Designing a helical minibinder against BilS

The site on BilS, a flavodoxin-like domain-containing protein from Clostridioides difficile, mixes nonpolar helical side chains with charges, amides and exposed loop backbone. A binder has to cover the greasy parts while compensating any polar groups it takes away from water.

The target sequence is: MKSLVLYSSLTGNTKKIAYTIYDEIQEEKDIKDVNELVDYGIDYENYDIVFLGYWVDKGICDKNSKQVLENIHNKKIALFGTMGASEKGSYGASIIEKIESIIPKDNEILGSFICQGKIAEGLKAKYKEMLKLSPDNEHIRQQLNNHEESQSHPDEQEIYEASMFAKNMMIKASIV

The starting binder, 64 residues long, is: DPLDADELMELFRYYAEEAERKRKSRATIKAMVNFFVSLLDRAARGEPLPTREEVEREAERILS

A model of the two together, with the target as the first chain:
């Protein structure tokens, strides 16, 4: 059984999870960055399972992951993703549902994993710009503090959960 | 089409300049900033932002 770990990452959050999954796989495996692909071209023929990694953008997966997800066929797929601020419960589930809905139905979706990643420096800069117009705004200062605290994500527990996800998906993929 | 965070900042800068030009009160400026901050919070969570027209309509209402 041969695995492909395929990911799209903006700030390194999804890349970190992708390599955690990759390192957990004991069987033959490859890892690829979607952003390094020519025309999103991948020959999936030699892979029995594909781990597909995205980051949440505008309420669904990022545009690069979307291109890949819409065009993969006849594979066992394990989805993983990262999102900015934590909204774990029903919001995370609704994001997963939306992303699963764009994947062609001839695939078998084995499972899905989503966790928080650190907030991009670009967002922090935007908060700082808004603060300049309203310097005593406590809400903006709280958001800057929350974004500073996000720098520890994905955290040790989230990395452990990603490793367990990889193990579980490899077990599911081995069941015919 | 939903805005992205960079487009949101373009609108923020535009309405910040409008508020200064029209000499809006500190309370009005704070209300405008809080509106844009709430949208930036949504972007940080990965939630979709409103369309440009929707954001413009609300910013215009706040600054009226």
């Amino acid at each position: 059984m041969k695995s492909l770990v395929l990911y799209s990452s903006l700030t390194g959050n999804t890349k970190k999870i992708a390599y955690t999954i990759y390192d957990e796989i004991q069987e033959e495996k490859d890892i690829k960055d979607v952003n390094e692909l020519v025309d999103y071209g991948i020959d999936y023929e030699n892979y029995d399972i594909v781990f597909l990694g995205y980051w949440v953008d505008k309420g669904i997966c990022d545009k690069n992951s979307k291109q890949v997800l819409e065009n993969i066929h006849n594979k066992k797929i394990a989805l993983f993703g990262t999102m900015g601020a934590s909204e774990k419960g029903s919001y995370g589930a609704s994001i997963i549902e939306k992303i699963e809905s764009i994947i062609p139905k001839d695939n078998e979706i084995l499972g899905s994993f989503i966790c928080q990643g650190k907030i991009a420096e670009g967002l922090k800069a935007k908060y700082k710009e808004m603060l300049k117009l309203s310097p005593d705004n406590e809400h903006i200062r709280q958001q800057l503090n929350n974004h500073e605290e996000s720098q520890s994500h994905p955290d040790e527990q989230e990395i452990y959960e990603a490793s367990m996800f990889a193990k579980n998906m490899m077990i599911k993929a081995s069941i015919v | 089409d939903p805005l992205d965070a960079d487009e949101l900042m373009e609108l923020f800068r535009y309405y910040a300049e409008e508020a200064e030009r029209k000499r809006k009160s500190r309370a009005t400026i704070k209300a405008m900033v809080n509106f844009f901050v709430s949208l930036l919070d949504r972007a940080a969570r990965g939630e979709p932002l409103p369309t440009r027209e929707e954001v413009e309509r609300e910013a215009e209402r706040i600054l009226s």

The binder's first helix lies against target Lys126, Glu129, Met130 and Leu133. Its second helix extends past target Tyr127, His139 and Gln143, and the following loop meets target Lys58, Gly59 and Tyr91. Every structure here, and every gain, loss or neutral result, is computed rather than measured. Each trial is compared with the parent sequence, meaning the best design up to that point.

The first trial puts aspartate in place of Ala5, and predicted affinity is about the same. This first-helix position trades packing against target Lys126 for a salt bridge. Binder Asp6 already pairs with that lysine, so another acid may add little. The alanine stays.

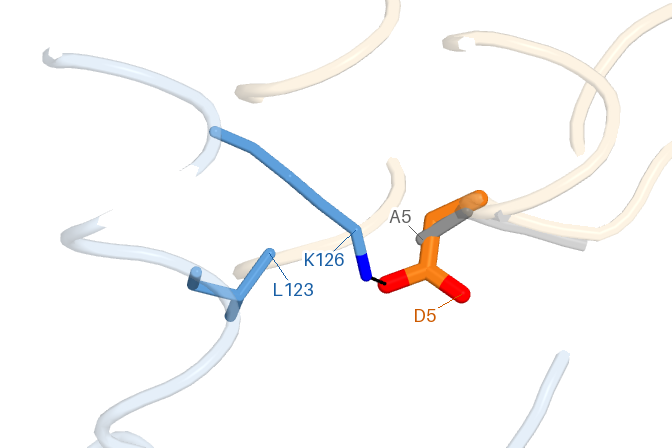
Aspartate in place of Ala5 near target Leu123 and Lys126, with the old side chain gray, the new one orange and target residues blue. These views use one predicted model apiece and draw its polar contacts as dashes; the description keeps to bonds found in a majority of the models.

Glycine in place of Arg45, at the end of the second helix, is predicted to be tolerated but is not kept. Packing against target Ala85 dwindles to a graze. Binder Gly46 gains a backbone hydrogen bond to target Lys58 and loses one to target Tyr91, which may roughly balance out.

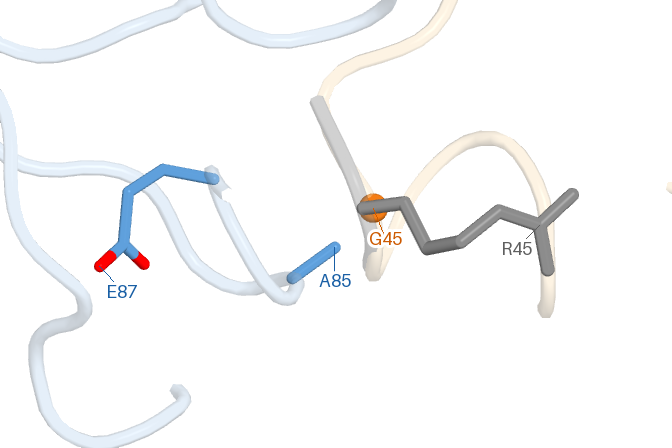
Glycine in place of Arg45, with target Ala85 and Glu87.

The next trial combines methionine in place of Arg13, tyrosine in place of Met32 and glutamine in place of Asp41, and the modelled interface improves. Position 13 gives up its salt bridge to target Glu129, and neither Met13 nor Tyr32 holds a steady target contact. In the second helix, Gln41 still rests against target Gln143 but lacks the aspartate's hydrogen bonds to target Tyr127 and His139. Binder Gly46 gains a backbone bond to target Lys58. This trial alone cannot apportion the credit, and all three changes enter the parent sequence.

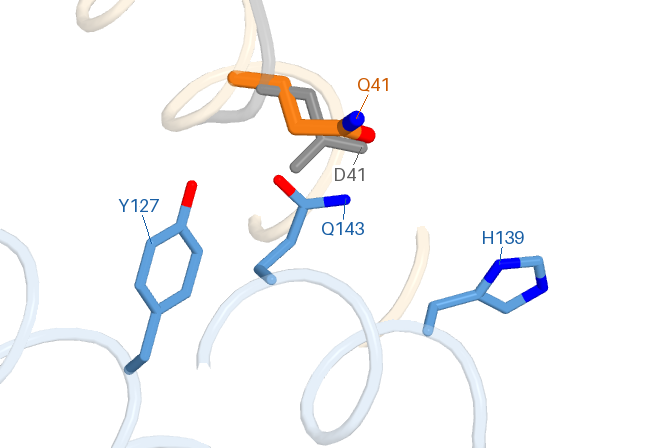
Glutamine in place of Asp41, with target Tyr127, His139 and Gln143.

Serine in place of Ala16 leaves predicted affinity essentially unchanged. Either small side chain only brushes target Leu133 from the first helix. New contacts elsewhere, including binder Glu20 and Tyr32 against that leucine, bring no clear benefit, and the alanine remains.

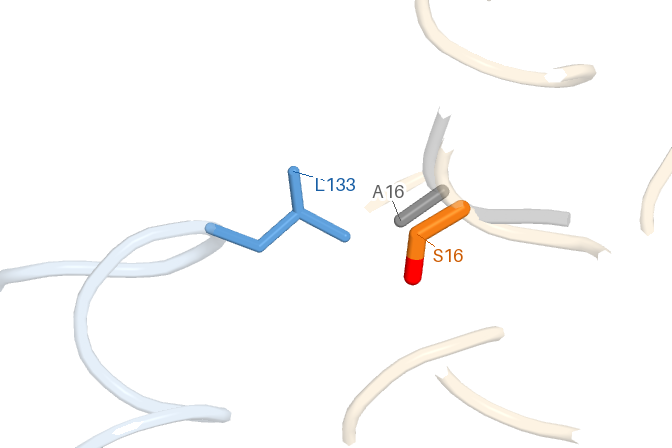
Serine in place of Ala16, with target Leu133.

Tyrosine in place of Gln41, alanine in place of Arg45 and glutamate in place of Arg52 together perform on a par with the parent sequence in silico. Tyr41 reaches beyond target Gln143 to Ile119, Leu123 and Asn146, Ala45 makes a backbone hydrogen bond with target Gly84, and position 52, in the third helix, has no steady contact either way. Meanwhile, binder Ala5, Phe36 and Pro48 lose their packing. Gains and losses may cancel, and the set is not adopted.

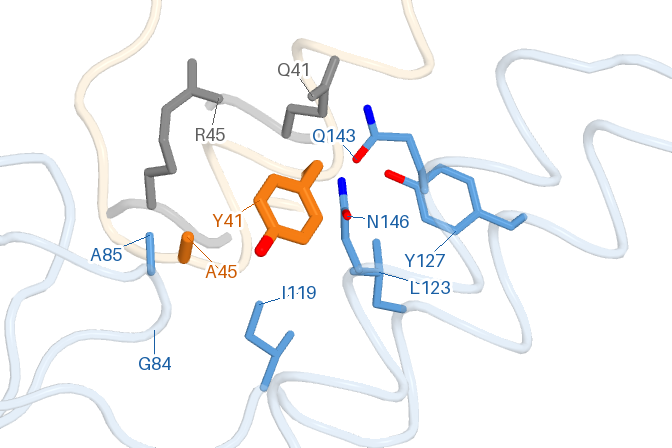
Tyrosine in place of Gln41 and alanine in place of Arg45, with target Gly84, Ala85, Ile119, Leu123, Tyr127, Gln143 and Asn146.

With alanine in place of Met9, predicted affinity is far lower. The methionine extends from the first helix onto target Lys126 and Met130, and without it the binder cannot be placed with confidence. A methyl group is probably too short to cover this surface, and Met9 is retained.

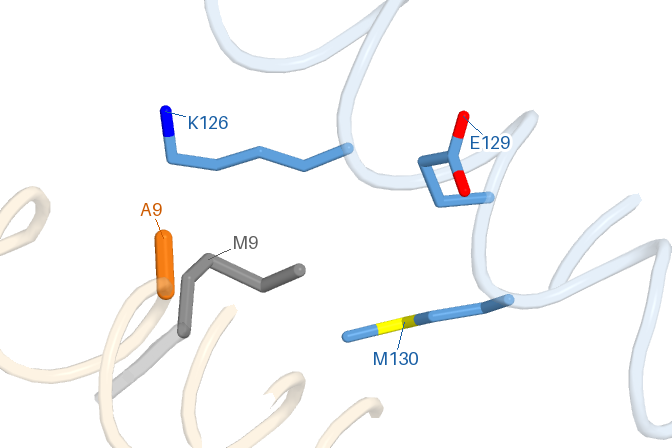
Alanine in place of Met9, with target Lys126, Glu129 and Met130.

Aspartate in place of Gln41, a return to the starting residue, underperforms in silico. It hydrogen-bonds to target Tyr127, His139 and Gln143, whereas glutamine simply leans on Gln143. Those bonds may not repay the cost of stripping water from a carboxylate. Packing also shifts elsewhere, with binder Met9 losing target Met130. Glutamine stays, and this isolated comparison suggests it contributed to the earlier combined gain.

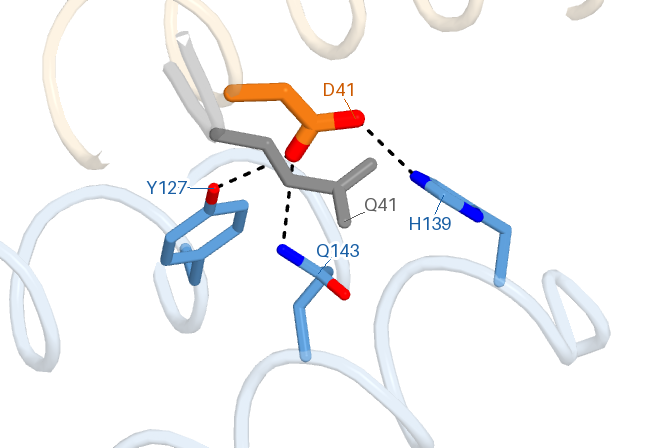
Aspartate in place of Gln41, with target Tyr127, His139 and Gln143.

With glutamine in place of Gly46, the modelled interface deteriorates. This loop glycine pairs its backbone with those of target Lys58 and Gly59. Glutamine adds packing against target Trp55 and Val56 but loses the bond to Gly59, suggesting that a side chain disturbs the close backbone fit. The change is dropped.

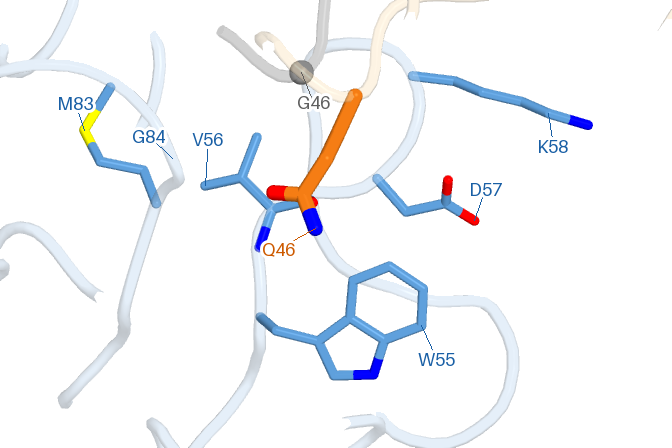
Glutamine in place of Gly46, with target Trp55, Val56, Asp57, Lys58, Met83 and Gly84.

Isoleucine in place of Phe12 is predicted to be severely damaging. The first-helix ring covers target Met130 and Leu133, while the variant yields no reliable bound arrangement. Isoleucine is also hydrophobic, so the ring's reach or flat shape probably matters. The phenylalanine is kept.

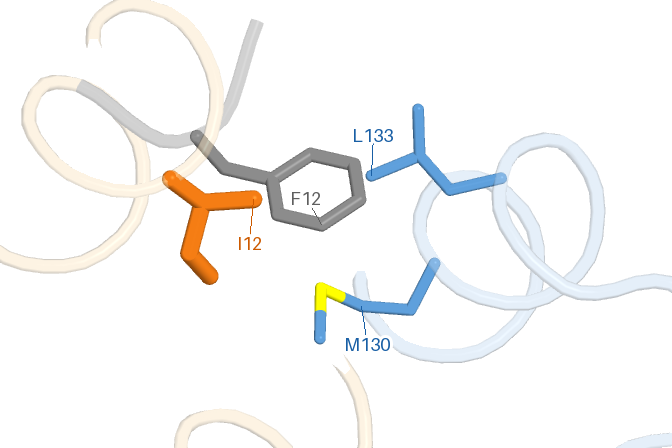
Isoleucine in place of Phe12, with target Met130 and Leu133.

Tryptophan in place of Gly46 gives much lower predicted affinity and is discarded. Where glycine bonded to target Lys58 and Gly59, there is now no trustworthy placement to inspect. Taken with the glutamine result, this suggests that the loop needs glycine's small size or backbone freedom.

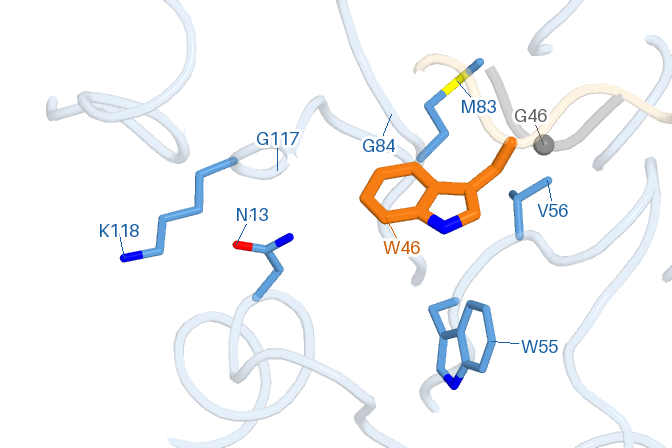
Tryptophan in place of Gly46, with target Asn13, Trp55, Val56, Met83, Gly84, Gly117 and Lys118.

Tyrosine in place of Gln41, this time alone, is predicted to be advantageous and joins the parent sequence. Both residues lie against target Gln143, so the contacts do not explain the gain, although a ring may cover that surface better. The earlier neutral result with tyrosine suggests that Ala45, Glu52 or both offset its benefit in that binder.

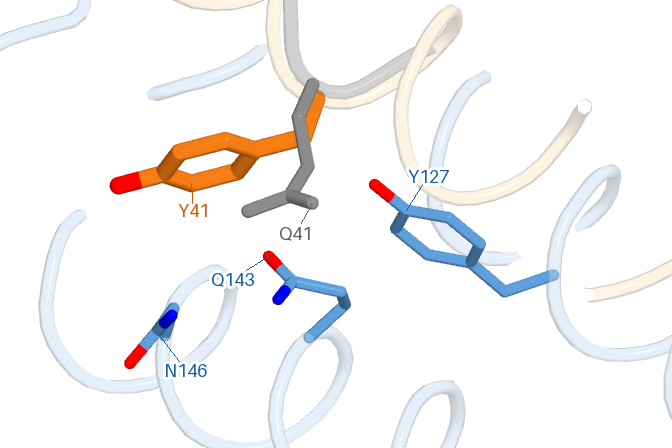
Tyrosine in place of Gln41, with target Tyr127, Gln143 and Asn146.

Tryptophan in place of Tyr41 outperforms the new parent sequence in silico. The indole keeps target Gln143 and adds Ile119, Leu123 and Asn146, while the backbones of binder Trp41 and Val37 hydrogen-bond to target Tyr127. The larger ring plausibly fills the space between these target helices more completely, though tyrosine reached the same partners in the combined trial. Trp41 is carried forward.

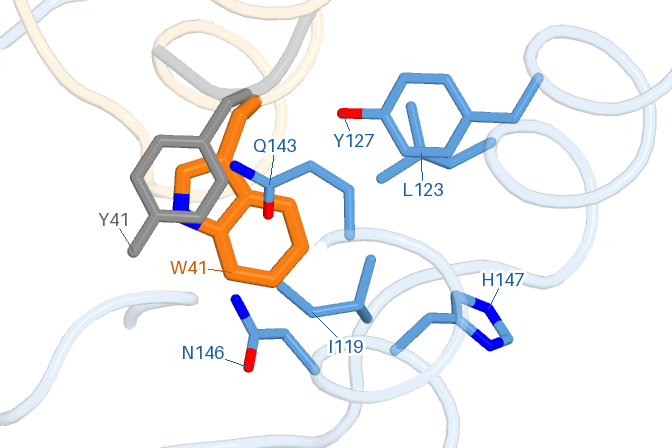
Tryptophan in place of Tyr41, with target Ile119, Leu123, Tyr127, Gln143, Asn146 and His147.

Threonine in place of Asn34 makes little difference to predicted affinity. This second-helix position keeps its hydrogen bond to target Asn137 and still touches target His139, but no longer bonds to it. That bond appears dispensable, though the parent sequence keeps asparagine.

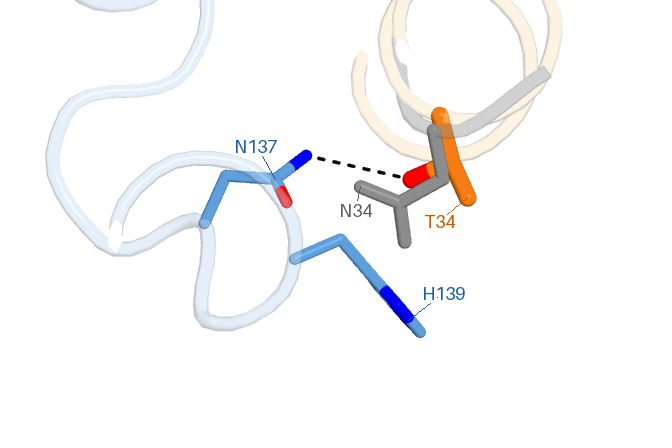
Threonine in place of Asn34, with target Asn137 and His139.

Threonine in place of Lys30, a helical turn away, is predicted to be tolerated, with no clear gain. The salt bridge to target Glu138 disappears, and threonine only skims target Ser134 and Asn137. The ion pair may be worth little, or new packing of binder Glu20, Tyr32 and Val33 against target Leu133 may compensate. The lysine stays.

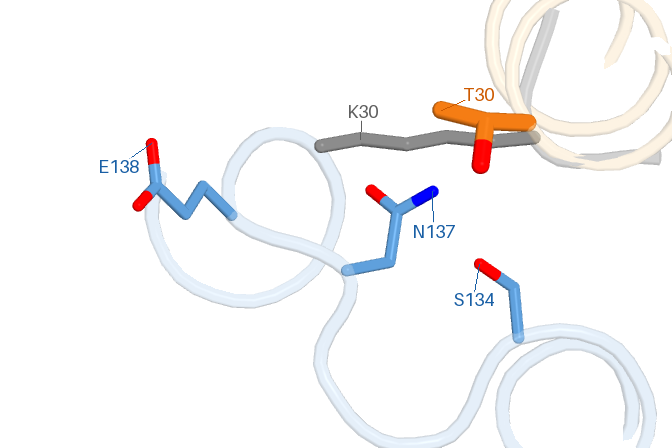
Threonine in place of Lys30, with target Ser134, Asn137 and Glu138.

With glutamine in place of Glu47, the modelled interface holds level. The loop glutamate has only glancing contacts, whereas glutamine settles against target Tyr91. Losses elsewhere, including binder Phe12 against target Leu133, may offset this, and the change is not kept.

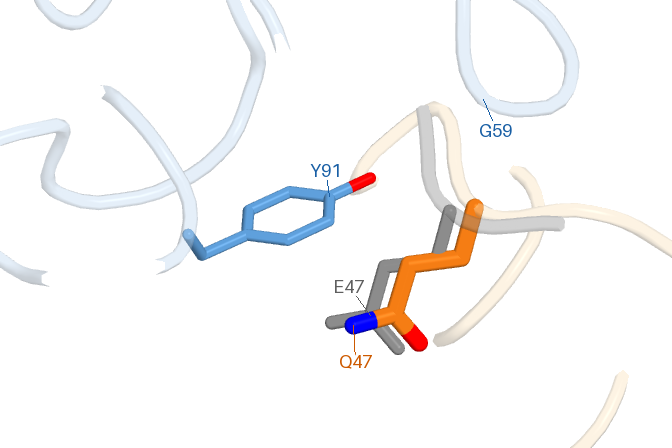
Glutamine in place of Glu47, with target Gly59 and Tyr91.

The best design overall carries methionine in place of Arg13, tyrosine in place of Met32 and tryptophan in place of Asp41. Its predicted affinity is far higher than that of the starting binder, and its interface is modelled with moderate confidence.

Its sequence is: DPLDADELMELFMYYAEEAERKRKSRATIKAYVNFFVSLLWRAARGEPLPTREEVEREAERILS

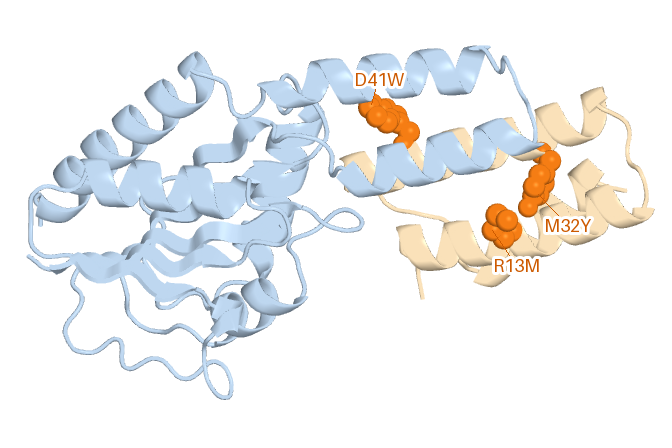
The final complex, with the target pale blue, the binder pale orange and side chains that differ from the start as orange spheres.

The predictions favor a binder that covers the target helix around Lys126, Met130 and Leu133 with a long nonpolar side chain at position 9 and an aromatic ring at 12. Binder Val37 and Leu40 also lie against this helix, though neither was varied. At position 41 the preference is for a large aromatic, with tryptophan the best of those tried, reaching target Ile119, Leu123, Gln143 and Asn146. At 46 it is for glycine, bonded to the backbone of target Lys58 and Gly59.

Binder positions 5, 16, 30, 34, 45 and 47 accept the single changes tried without clear benefit. The predictions argue against trimming Met9, exchanging the Phe12 ring for a branched aliphatic, adding a side chain at 46, or choosing aspartate at 41 for the sake of its hydrogen bonds.